The target is an RNA recognition motif (RRM) domain from Mucilaginibacter, a fold that commonly binds single-stranded RNA across the face of its β-sheet. The site combines two chemical problems. Exposed aromatic rings call for nonpolar cover, yet lysines and arginines surround them and call for negative charge or hydrogen bonding. The site also offers a strand whose backbone can pair with a strand of the binder. A good binder must meet all three demands at once, without letting one contact push another out of place.

Target sequence: MAKLFVVGFSREMDEISLLELFTTYCTVGTLTIVRDQETNESRCFGFVTVLDPAGAKRAIEALDGIVIDGRTISVRLTGNETSQKQEPARPFSRKPDQGSKTQRAKRPRR

Starting binder, a 66-residue minibinder: GEEEIEVDGPVDPDMQEIIRMALEILEEEQPEDEIYFYLDTIEIPPNGGTPRYRRYPVTRRRRRNQ

In silico complex, binder last:
Amino acid sequence: MAKLFVVGFSREMDEISLLELFTTYCTVGTLTIVRDQETNESRCFGFVTVLDPAGAKRAIEALDGIVIDGRTISVRLTGNETSQKQEPARPFSRKPDQGSKTQRAKRPRR
Amino acid sequence: GEEEIEVDGPVDPDMQEIIRMALEILEEEQPEDEIYFYLDTIEIPPNGGTPRYRRYPVTRRRRRNQ
């Protein structure tokens, strides 16, 4: 299962339209658009949970850089967590924290 | 310096991760003590059933860190 970050679509893009774009290439589990609570306007980014990793790759190749309504859409794997599943690095799995760099606790604390 | 994240209803680990990533983006745009947003989500049931639309209101506020 992979999670995609999607950004750049217009404020008029709704969840159903965005879903239709992705379902052509991948098996979508969920699709989320972030909206402002005060204005209810789209923040023009969202996330797509894709059940099949190969589908996630197809969606990126097909949709990243596509232009819809004059806006260029960007699609990529979320953050830096690209291969928890593809990188077999922990048979005995002792890298729980050492590899994660707890320093990611960056700002949420202060 | 603690954070309090409020979401309407139970949230699975995937949605928790989405909440964190959305907060990271919104905080980078404009750091604020309280961040409010909706996650407007369509869920596709595994093989059968109607996709479900659900809106998750999310509030993040920082105590004392005004």

In the starting model, binder helix 1 lies over target residues Lys3, Phe5, Phe45 and Phe47, while binder strand 2 pairs with the target backbone from Gly29 to Arg35. Structures and binding outcomes alike are computed here; nothing has been measured. Each step tests its mutations on the incumbent, the best design so far, and a variant replaces the incumbent only if it is predicted to bind better.

### Step 1: Glu2Pro + Asp14Val

Binder Glu2, in the N-terminal loop, has no steady contact with the target. Binder Asp14, on helix 1, forms a salt bridge with target Lys3. The Glu2Pro + Asp14Val variant of the binder is predicted to gain affinity, and it becomes the incumbent. Pro2 still touches nothing on the target, and Val14 only grazes Met1, Lys3, Thr30 and Thr49. The contacts do not explain the gain. Perhaps the lost salt bridge was worth little, since charges must shed water to pair.

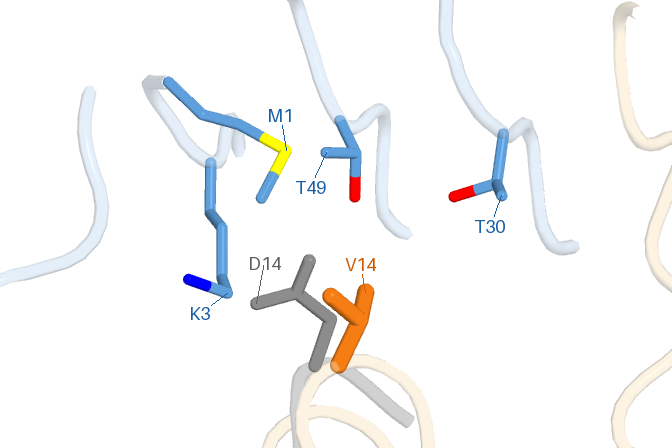
Close-up of Asp14Val near target Met1, Lys3, Thr30 and Thr49, with the old side chain gray, the new one orange and the target's residues blue. Each close-up shows one of several predicted models, with close polar atoms joined by dashes; a bond that most other predictions lack is treated as absent in the text.

### Step 2: Val11Ile + Asp40Glu

Binder Val11 is a loop residue away from the target. Binder Asp40, on strand 2, forms a salt bridge with target Arg35, packs on Arg35 and Glu15, and pairs backbone to backbone with Ile33. As a variant of the incumbent, Val11Ile + Asp40Glu is predicted to be a weaker binder of the target, so the incumbent stays. Glu40 nevertheless keeps every one of those contacts. What disappears is the hydrogen bond from binder Arg55 to target Asn40. The longer acid may disturb its surroundings, but the contacts alone do not settle the cause.

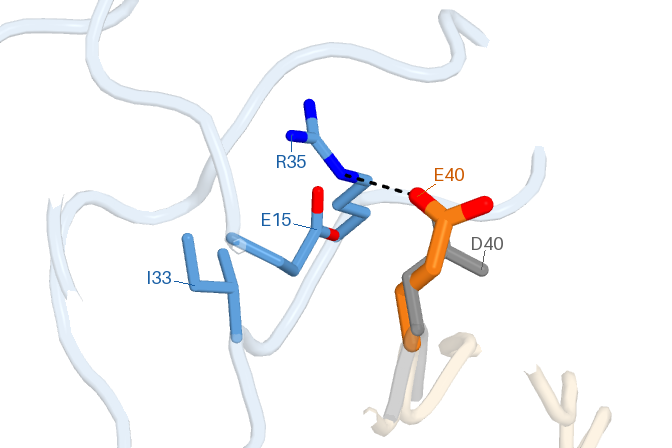
Close-up of Asp40Glu beside target Glu15, Ile33 and Arg35.

### Step 3: Tyr36Lys + Pro57Glu

Binder Tyr36, on strand 2, packs on target Gln37, and binder Pro57, on strand 3, just reaches the same glutamine. When Tyr36Lys + Pro57Glu is introduced into the incumbent, predicted binding to the target improves, and both mutations are carried forward. Lys36 still packs on Gln37, whereas Glu57 has no steady contact. The gain therefore does not come from new contacts at these positions. Glu57 may help through longer-range attraction to a strongly basic target, though the pair cannot be separated.

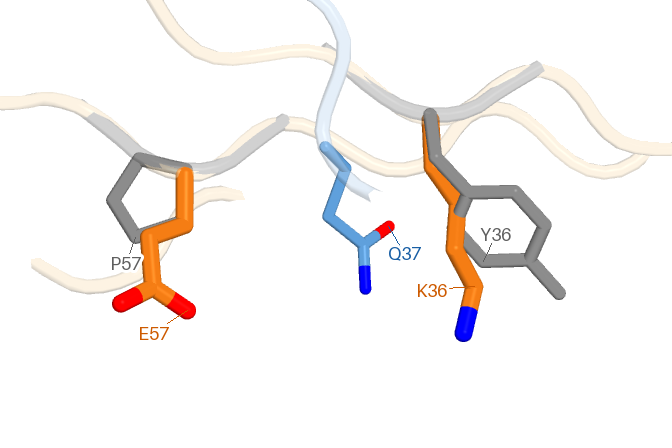
Close-up of Tyr36Lys and Pro57Glu near target Gln37, with the old binder laid onto the new pose.

### Step 4: Glu17Asp + Ile25Thr

Both residues lie on binder helix 1. Glu17 packs on target Lys3 and forms a salt bridge with it; Ile25 packs on target Phe5 and Phe45. Glu17Asp + Ile25Thr is computed to make the binder bind the target about as well as before, and the incumbent stays. Asp17 retains the salt bridge. Thr25 loses Phe5 but still covers Phe45, and binder Val14 now packs on target Met1. Threonine's methyl group probably preserves enough nonpolar contact here.

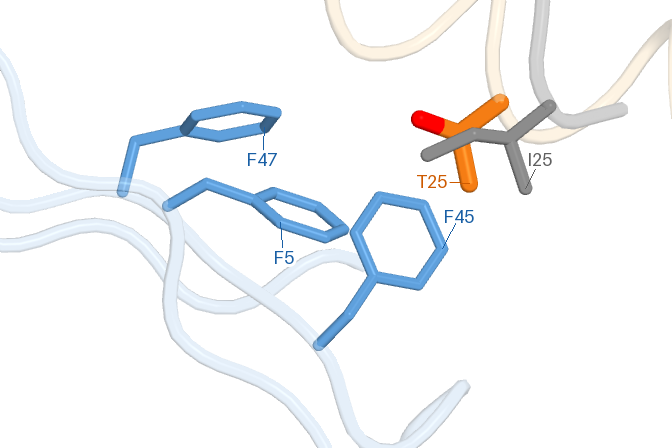
Close-up of Ile25Thr near target Phe5, Phe45 and Phe47.

### Step 5: Glu3Leu + Leu39Tyr

Binder Glu3, on strand 1, has no steady target contact, while binder Leu39, on strand 2, packs on target Thr32 and Val34. This variant was built from the incumbent. Toward the target, it is predicted to be neither clearly stronger nor weaker, so the incumbent stays. The pose shifts: Tyr39 keeps Thr32 but not Val34, binder Asp40 no longer packs on Glu15 or Arg35, and binder Thr41 gains a hydrogen bond to the backbone of target Leu31. These gains and losses may roughly cancel.

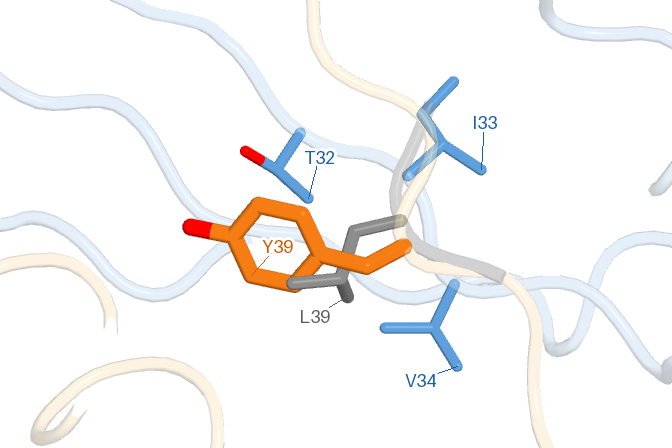
Close-up of Leu39Tyr near target Thr32, Ile33 and Val34.

### Step 6: Ala22Phe + Arg62Gln

Binder Ala22, on helix 1, packs on target Phe47. Binder Arg62, on strand 3, has no steady contact. Incorporating Ala22Phe + Arg62Gln is predicted to reduce affinity sharply, and the incumbent stays. Phe22 actually touches more of the target, reaching Val34, Phe45 and Phe47. Around it, however, binder Glu17 loses its salt bridge with Lys3 and binder Leu26 loses Phe45. The likely reason is size: a large ring where alanine sat appears to displace its neighbors.

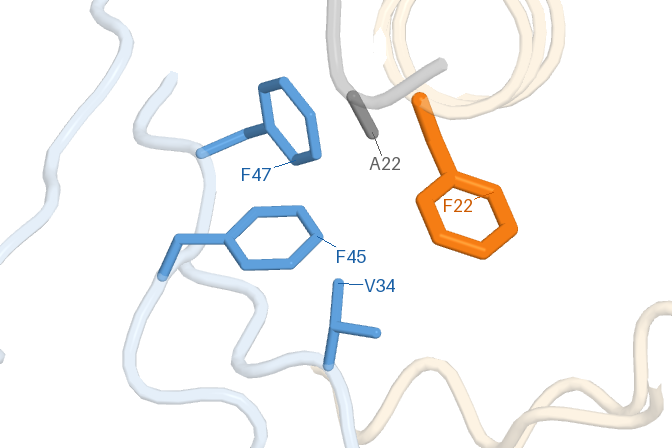
Close-up of Ala22Phe near target Val34, Phe45 and Phe47.

### Step 7: Leu23Arg + Pro31Arg

Binder Leu23 lies on helix 1 and binder Pro31 in the loop that follows; neither has a steady contact with the target. The Leu23Arg + Pro31Arg variant of the binder is predicted to lose affinity by a wide margin, leaving the incumbent in place. Neither arginine gains a steady contact, and binder Ala22 no longer packs on target Phe47. Leu23 may help to pack the binder's own interior, where a charged side chain would fit poorly, but the target contacts cannot confirm this.

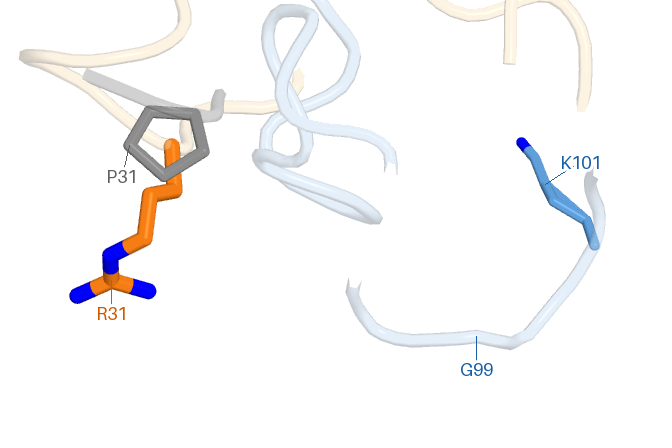
Close-up of Pro31Arg near target Gly99 and Lys101.

### Step 8: Val14Glu + Glu28Arg

Binder Val14 makes slight contact with target Met1, Thr30 and Thr49. Binder Glu28, farther along helix 1, makes similarly slight contact with Lys101 and Gln103. As a variant of the incumbent, Val14Glu + Glu28Arg is predicted to be a roughly equally effective binder of the target, and the incumbent stays. In a shifted pose, Glu14 packs on Thr49 and hydrogen-bonds to it, while Arg28 has no steady contact. Binder Ala22 loses Phe47. The polar contact at Thr49 may offset that loss.

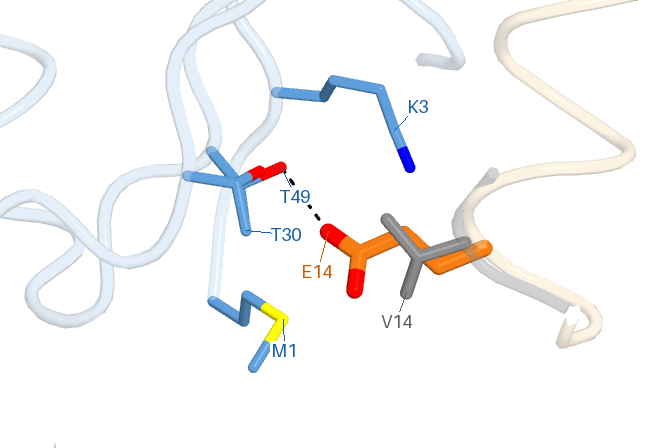
Close-up of Val14Glu near target Met1, Lys3, Thr30 and Thr49, with the old binder laid onto the new pose.

### Step 9: Ala22Tyr + Asp40Gly

Binder Ala22 packs on target Phe47. Binder Asp40 holds target Arg35 through a salt bridge and packing, and pairs with the backbone of Ile33. When Ala22Tyr + Asp40Gly is introduced into the incumbent, predicted binding to the target declines steeply, and the incumbent stays. Tyr22 packs on Val34, Arg43 and Phe45 and hydrogen-bonds to Arg43, but binder Glu29 loses its salt bridge with that arginine. Gly40 keeps only the backbone pairing. As with phenylalanine, a bulky residue at position 22 seems to disrupt its surroundings, though the loss of Asp40's charge may contribute.

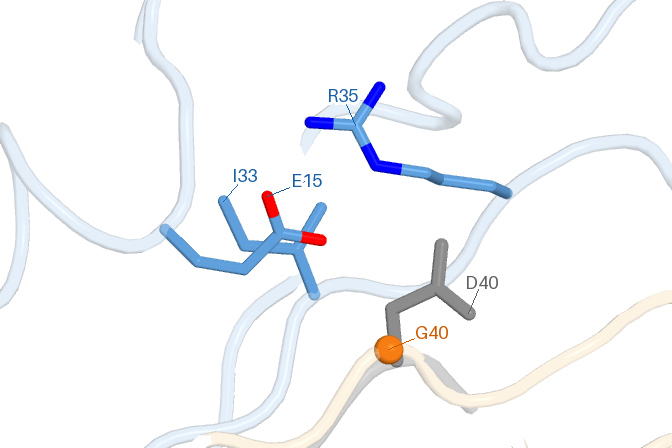
Close-up of Asp40Gly beside target Glu15, Ile33 and Arg35.

### Step 10: Met15Ile + Tyr38Arg

Binder Met15, on helix 1, makes only marginal contact with target Thr32. Binder Tyr38, on strand 2, packs on target Arg35 and Gln37 and pairs with the backbone of Arg35. Met15Ile + Tyr38Arg is computed to make the binder bind the target much as before, so the incumbent stays. Arg38 keeps the backbone pairing and gains a hydrogen bond to Asn40, but brings a second positive charge close to Arg35. That benefit and that cost may balance.

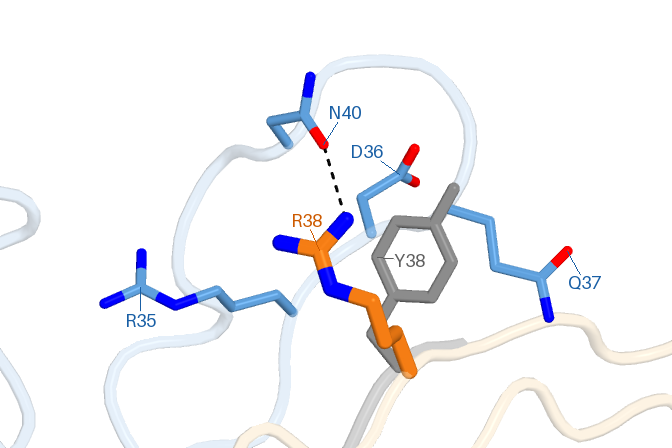
Close-up of Tyr38Arg near target Arg35, Asp36, Gln37 and Asn40, with the old binder laid onto the new pose.

### Step 11: Ile5Asn + Ile25Leu

Binder Ile5, on strand 1, packs on target Phe92; binder Ile25 packs on target Phe5 and Phe45. This variant was built from the incumbent. Toward the target, it is predicted to be by far the weaker binder, and the incumbent stays. Leu25 retains both phenylalanines, whereas Asn5 has no steady contact. Replacing a nonpolar side chain with a polar one beside Phe92 is the likelier cause, although the two mutations are not tested apart.

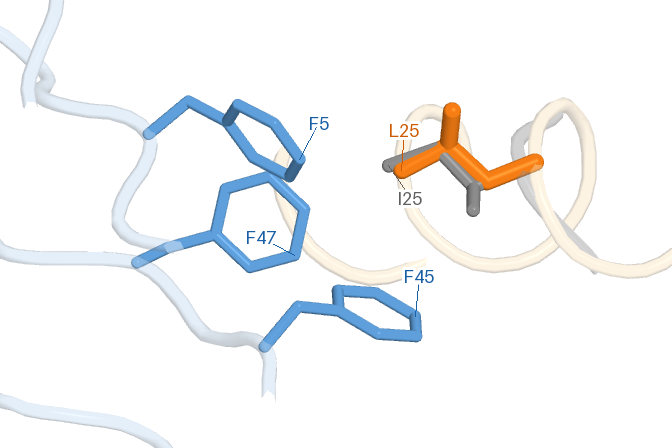
Close-up of Ile25Leu near target Phe5, Phe45 and Phe47.

### Step 12: Arg20Val + Arg55Gln

Binder Arg20, on helix 1, packs on target Phe92. Binder Arg55, on strand 3, hydrogen-bonds to target Asn40 but sits close to the like charge of Arg35. Incorporating Arg20Val + Arg55Gln is not expected to alter affinity appreciably, and the incumbent stays. Val20 packs on Phe92 and Arg90, while Gln55 only brushes Asn40. Nearby, binder Glu3 gains a salt bridge with Arg90. Valine's nonpolar surface appears to be an adequate substitute against the ring.

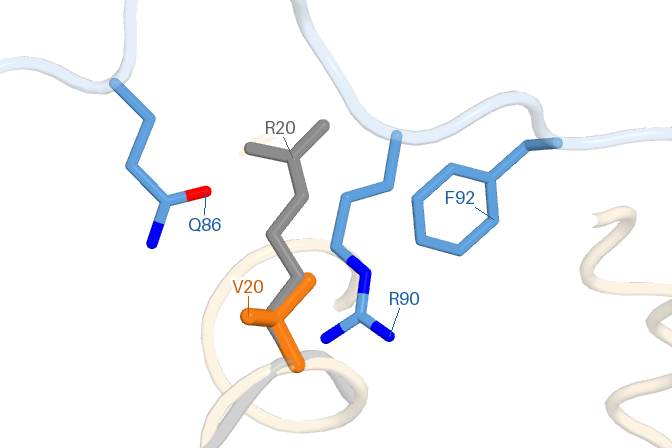
Close-up of Arg20Val near target Gln86, Arg90 and Phe92, with the old binder laid onto the new pose.

### Step 13: Arg20Met + Tyr38Arg

Binder Arg20 again starts on target Phe92, and binder Tyr38 on Arg35 and Gln37. The Arg20Met + Tyr38Arg variant of the binder is predicted to keep roughly the same affinity, and the incumbent stays. Met20 still packs on Phe92. Arg38 again hydrogen-bonds to Asn40 beside the like charge of Arg35, while binder Arg55 loses its own bond to Asn40. One hydrogen bond to Asn40 may simply replace another.

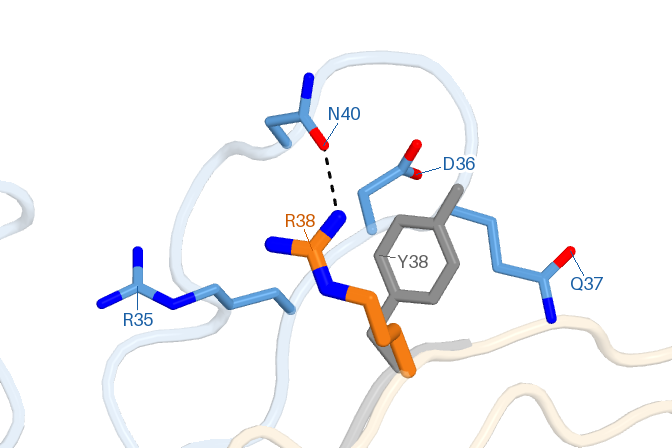
Close-up of Tyr38Arg near target Arg35, Asp36, Gln37 and Asn40, with the old binder laid onto the new pose.

### Step 14: Tyr38Phe + Ile44Val

Binder Tyr38 packs on target Arg35 and Gln37. Binder Ile44, near the end of strand 2, packs on target Leu19 and Val28 and pairs with the backbone of Gly29. As a variant of the incumbent, Tyr38Phe + Ile44Val is predicted to be about as effective a binder of the target, so the incumbent stays. Both new residues keep all of these contacts. Tyrosine's hydroxyl makes no listed hydrogen bond, so its removal plausibly costs little.

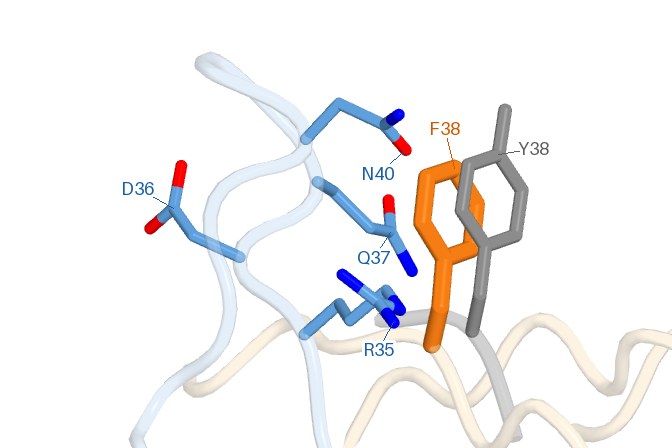
Close-up of Tyr38Phe near target Arg35, Asp36, Gln37 and Asn40.

### Step 15: Tyr38Gln + Asp40Glu

Binder Tyr38 and Asp40 both engage target Arg35, the first by packing and backbone pairing, the second by packing and a salt bridge. When Tyr38Gln + Asp40Glu is introduced into the incumbent, predicted binding to the target holds roughly steady, and the incumbent stays. Gln38 gains a hydrogen bond to Asn40. Glu40 keeps its packing and its backbone pairing with Ile33 but loses the salt bridge. Its negative charge remains near Arg35, which may limit the cost.

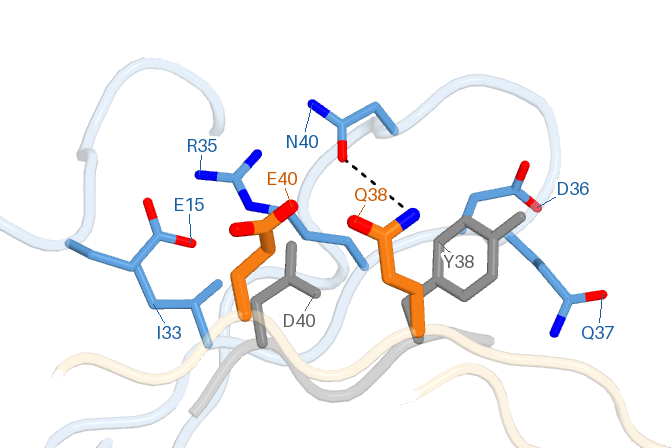
Close-up of Tyr38Gln and Asp40Glu near target Glu15, Ile33, Arg35, Asp36, Gln37 and Asn40.

### Step 16: Arg20Leu + Ile42Leu

Binder Arg20 packs on target Phe92. Binder Ile42, on strand 2, packs on target Glu15, Ile16 and Leu19 and pairs with the backbone of Leu31. Arg20Leu + Ile42Leu is computed to make the binder bind the target no differently, within a narrow margin, and the incumbent stays. Both leucines preserve the contacts of the residues they replace. Similar size and nonpolar character probably explain the tolerance at position 42.

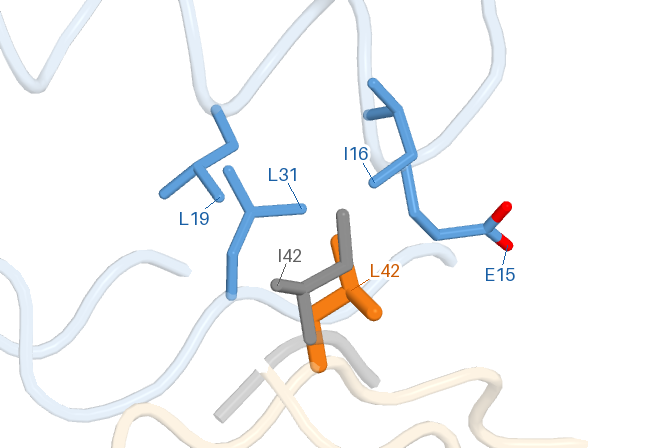
Close-up of Ile42Leu near target Glu15, Ile16, Leu19 and Leu31.

### Step 17: Glu27Asp + Glu28Asp

Binder Glu27, on helix 1, has no steady target contact, and its neighbor Glu28 comes only lightly against Lys101 and Gln103. This variant was built from the incumbent. Toward the target, it is predicted to be neither appreciably stronger nor weaker, and the incumbent stays. Asp28 loses the light contact, while binder Val7 now packs on target Phe92. Both mutations retain negative charge, which fits the small effect.

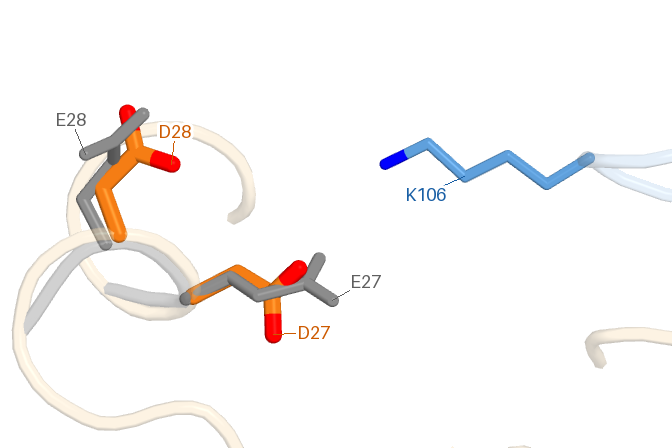
Close-up of Glu27Asp and Glu28Asp near target Lys106, with the old binder laid onto the new pose.

### Step 18: Glu24Tyr + Ile44Val

Binder Glu24, on helix 1, has no steady target contact; binder Ile44 packs on target Leu19 and Val28 and pairs with Gly29. Incorporating Glu24Tyr + Ile44Val is not predicted to alter affinity noticeably, and the incumbent stays. The pose shifts, yet Val44 keeps all its contacts, Tyr24 gains none, and binder Val7 packs on Phe92. Valine is shorter than isoleucine but equally nonpolar, which plausibly suffices here.

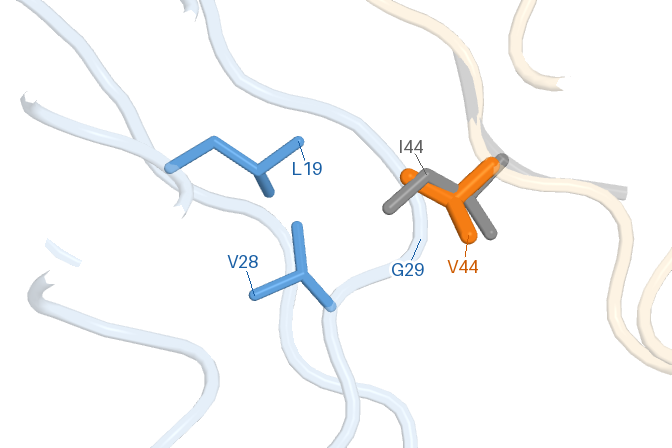
Close-up of Ile44Val near target Leu19, Val28 and Gly29, with the old binder laid onto the new pose.

### The resulting design and what the target wants

The best design overall is the incumbent from step 3, carrying Glu2Pro, Asp14Val, Tyr36Lys and Pro57Glu. It is predicted to bind far better than the starting design, through a confidently modelled interface.

Final binder sequence: GPEEIEVDGPVDPVMQEIIRMALEILEEEQPEDEIKFYLDTIEIPPNGGTPRYRRYEVTRRRRRNQ

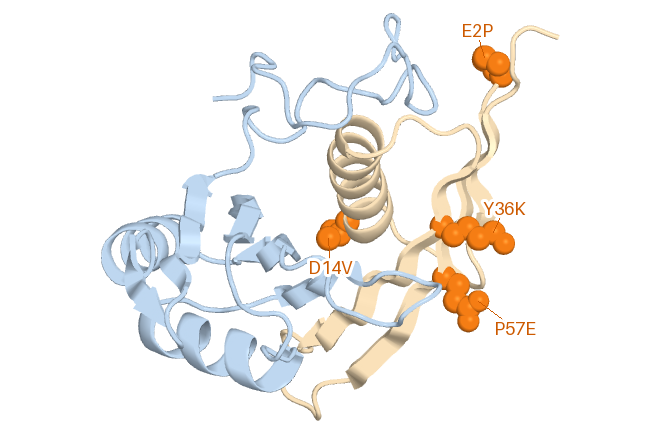
The whole final complex, with the target pale blue, the binder pale orange and the side chains that differ from the start shown as orange spheres.

The predictions favor a helix that covers the target's aromatic rings without crowding them. Position 22 should stay small: both aromatic replacements accompany large predicted losses, despite adding contacts of their own. Position 25 suits a nonpolar residue against Phe5 and Phe45, though threonine is tolerated. Against Phe92, position 20 accepts arginine, valine, methionine or leucine, while position 5 appears to need a nonpolar side chain, a lesson qualified by the mutation tested with it.

Along strand 2, backbone pairing is the constant feature. Positions 42 and 44 suit branched or similar nonpolar side chains, and position 39 accepts leucine or tyrosine. Position 38 is permissive. An acid at position 40 suits Arg35; aspartate is the safer choice, since glutamate gives mixed results and glycine appears in a much weaker pair. An acid at position 17 likewise suits Lys3.

Lys36 and Glu57 are favored together, as are Pro2 and Val14, but their separate contributions remain unknown. The predictions advise against arginine at positions 23 and 31 together, even though neither residue touches the target. More broadly, they favor preserving the whole arrangement over adding a single contact at its expense.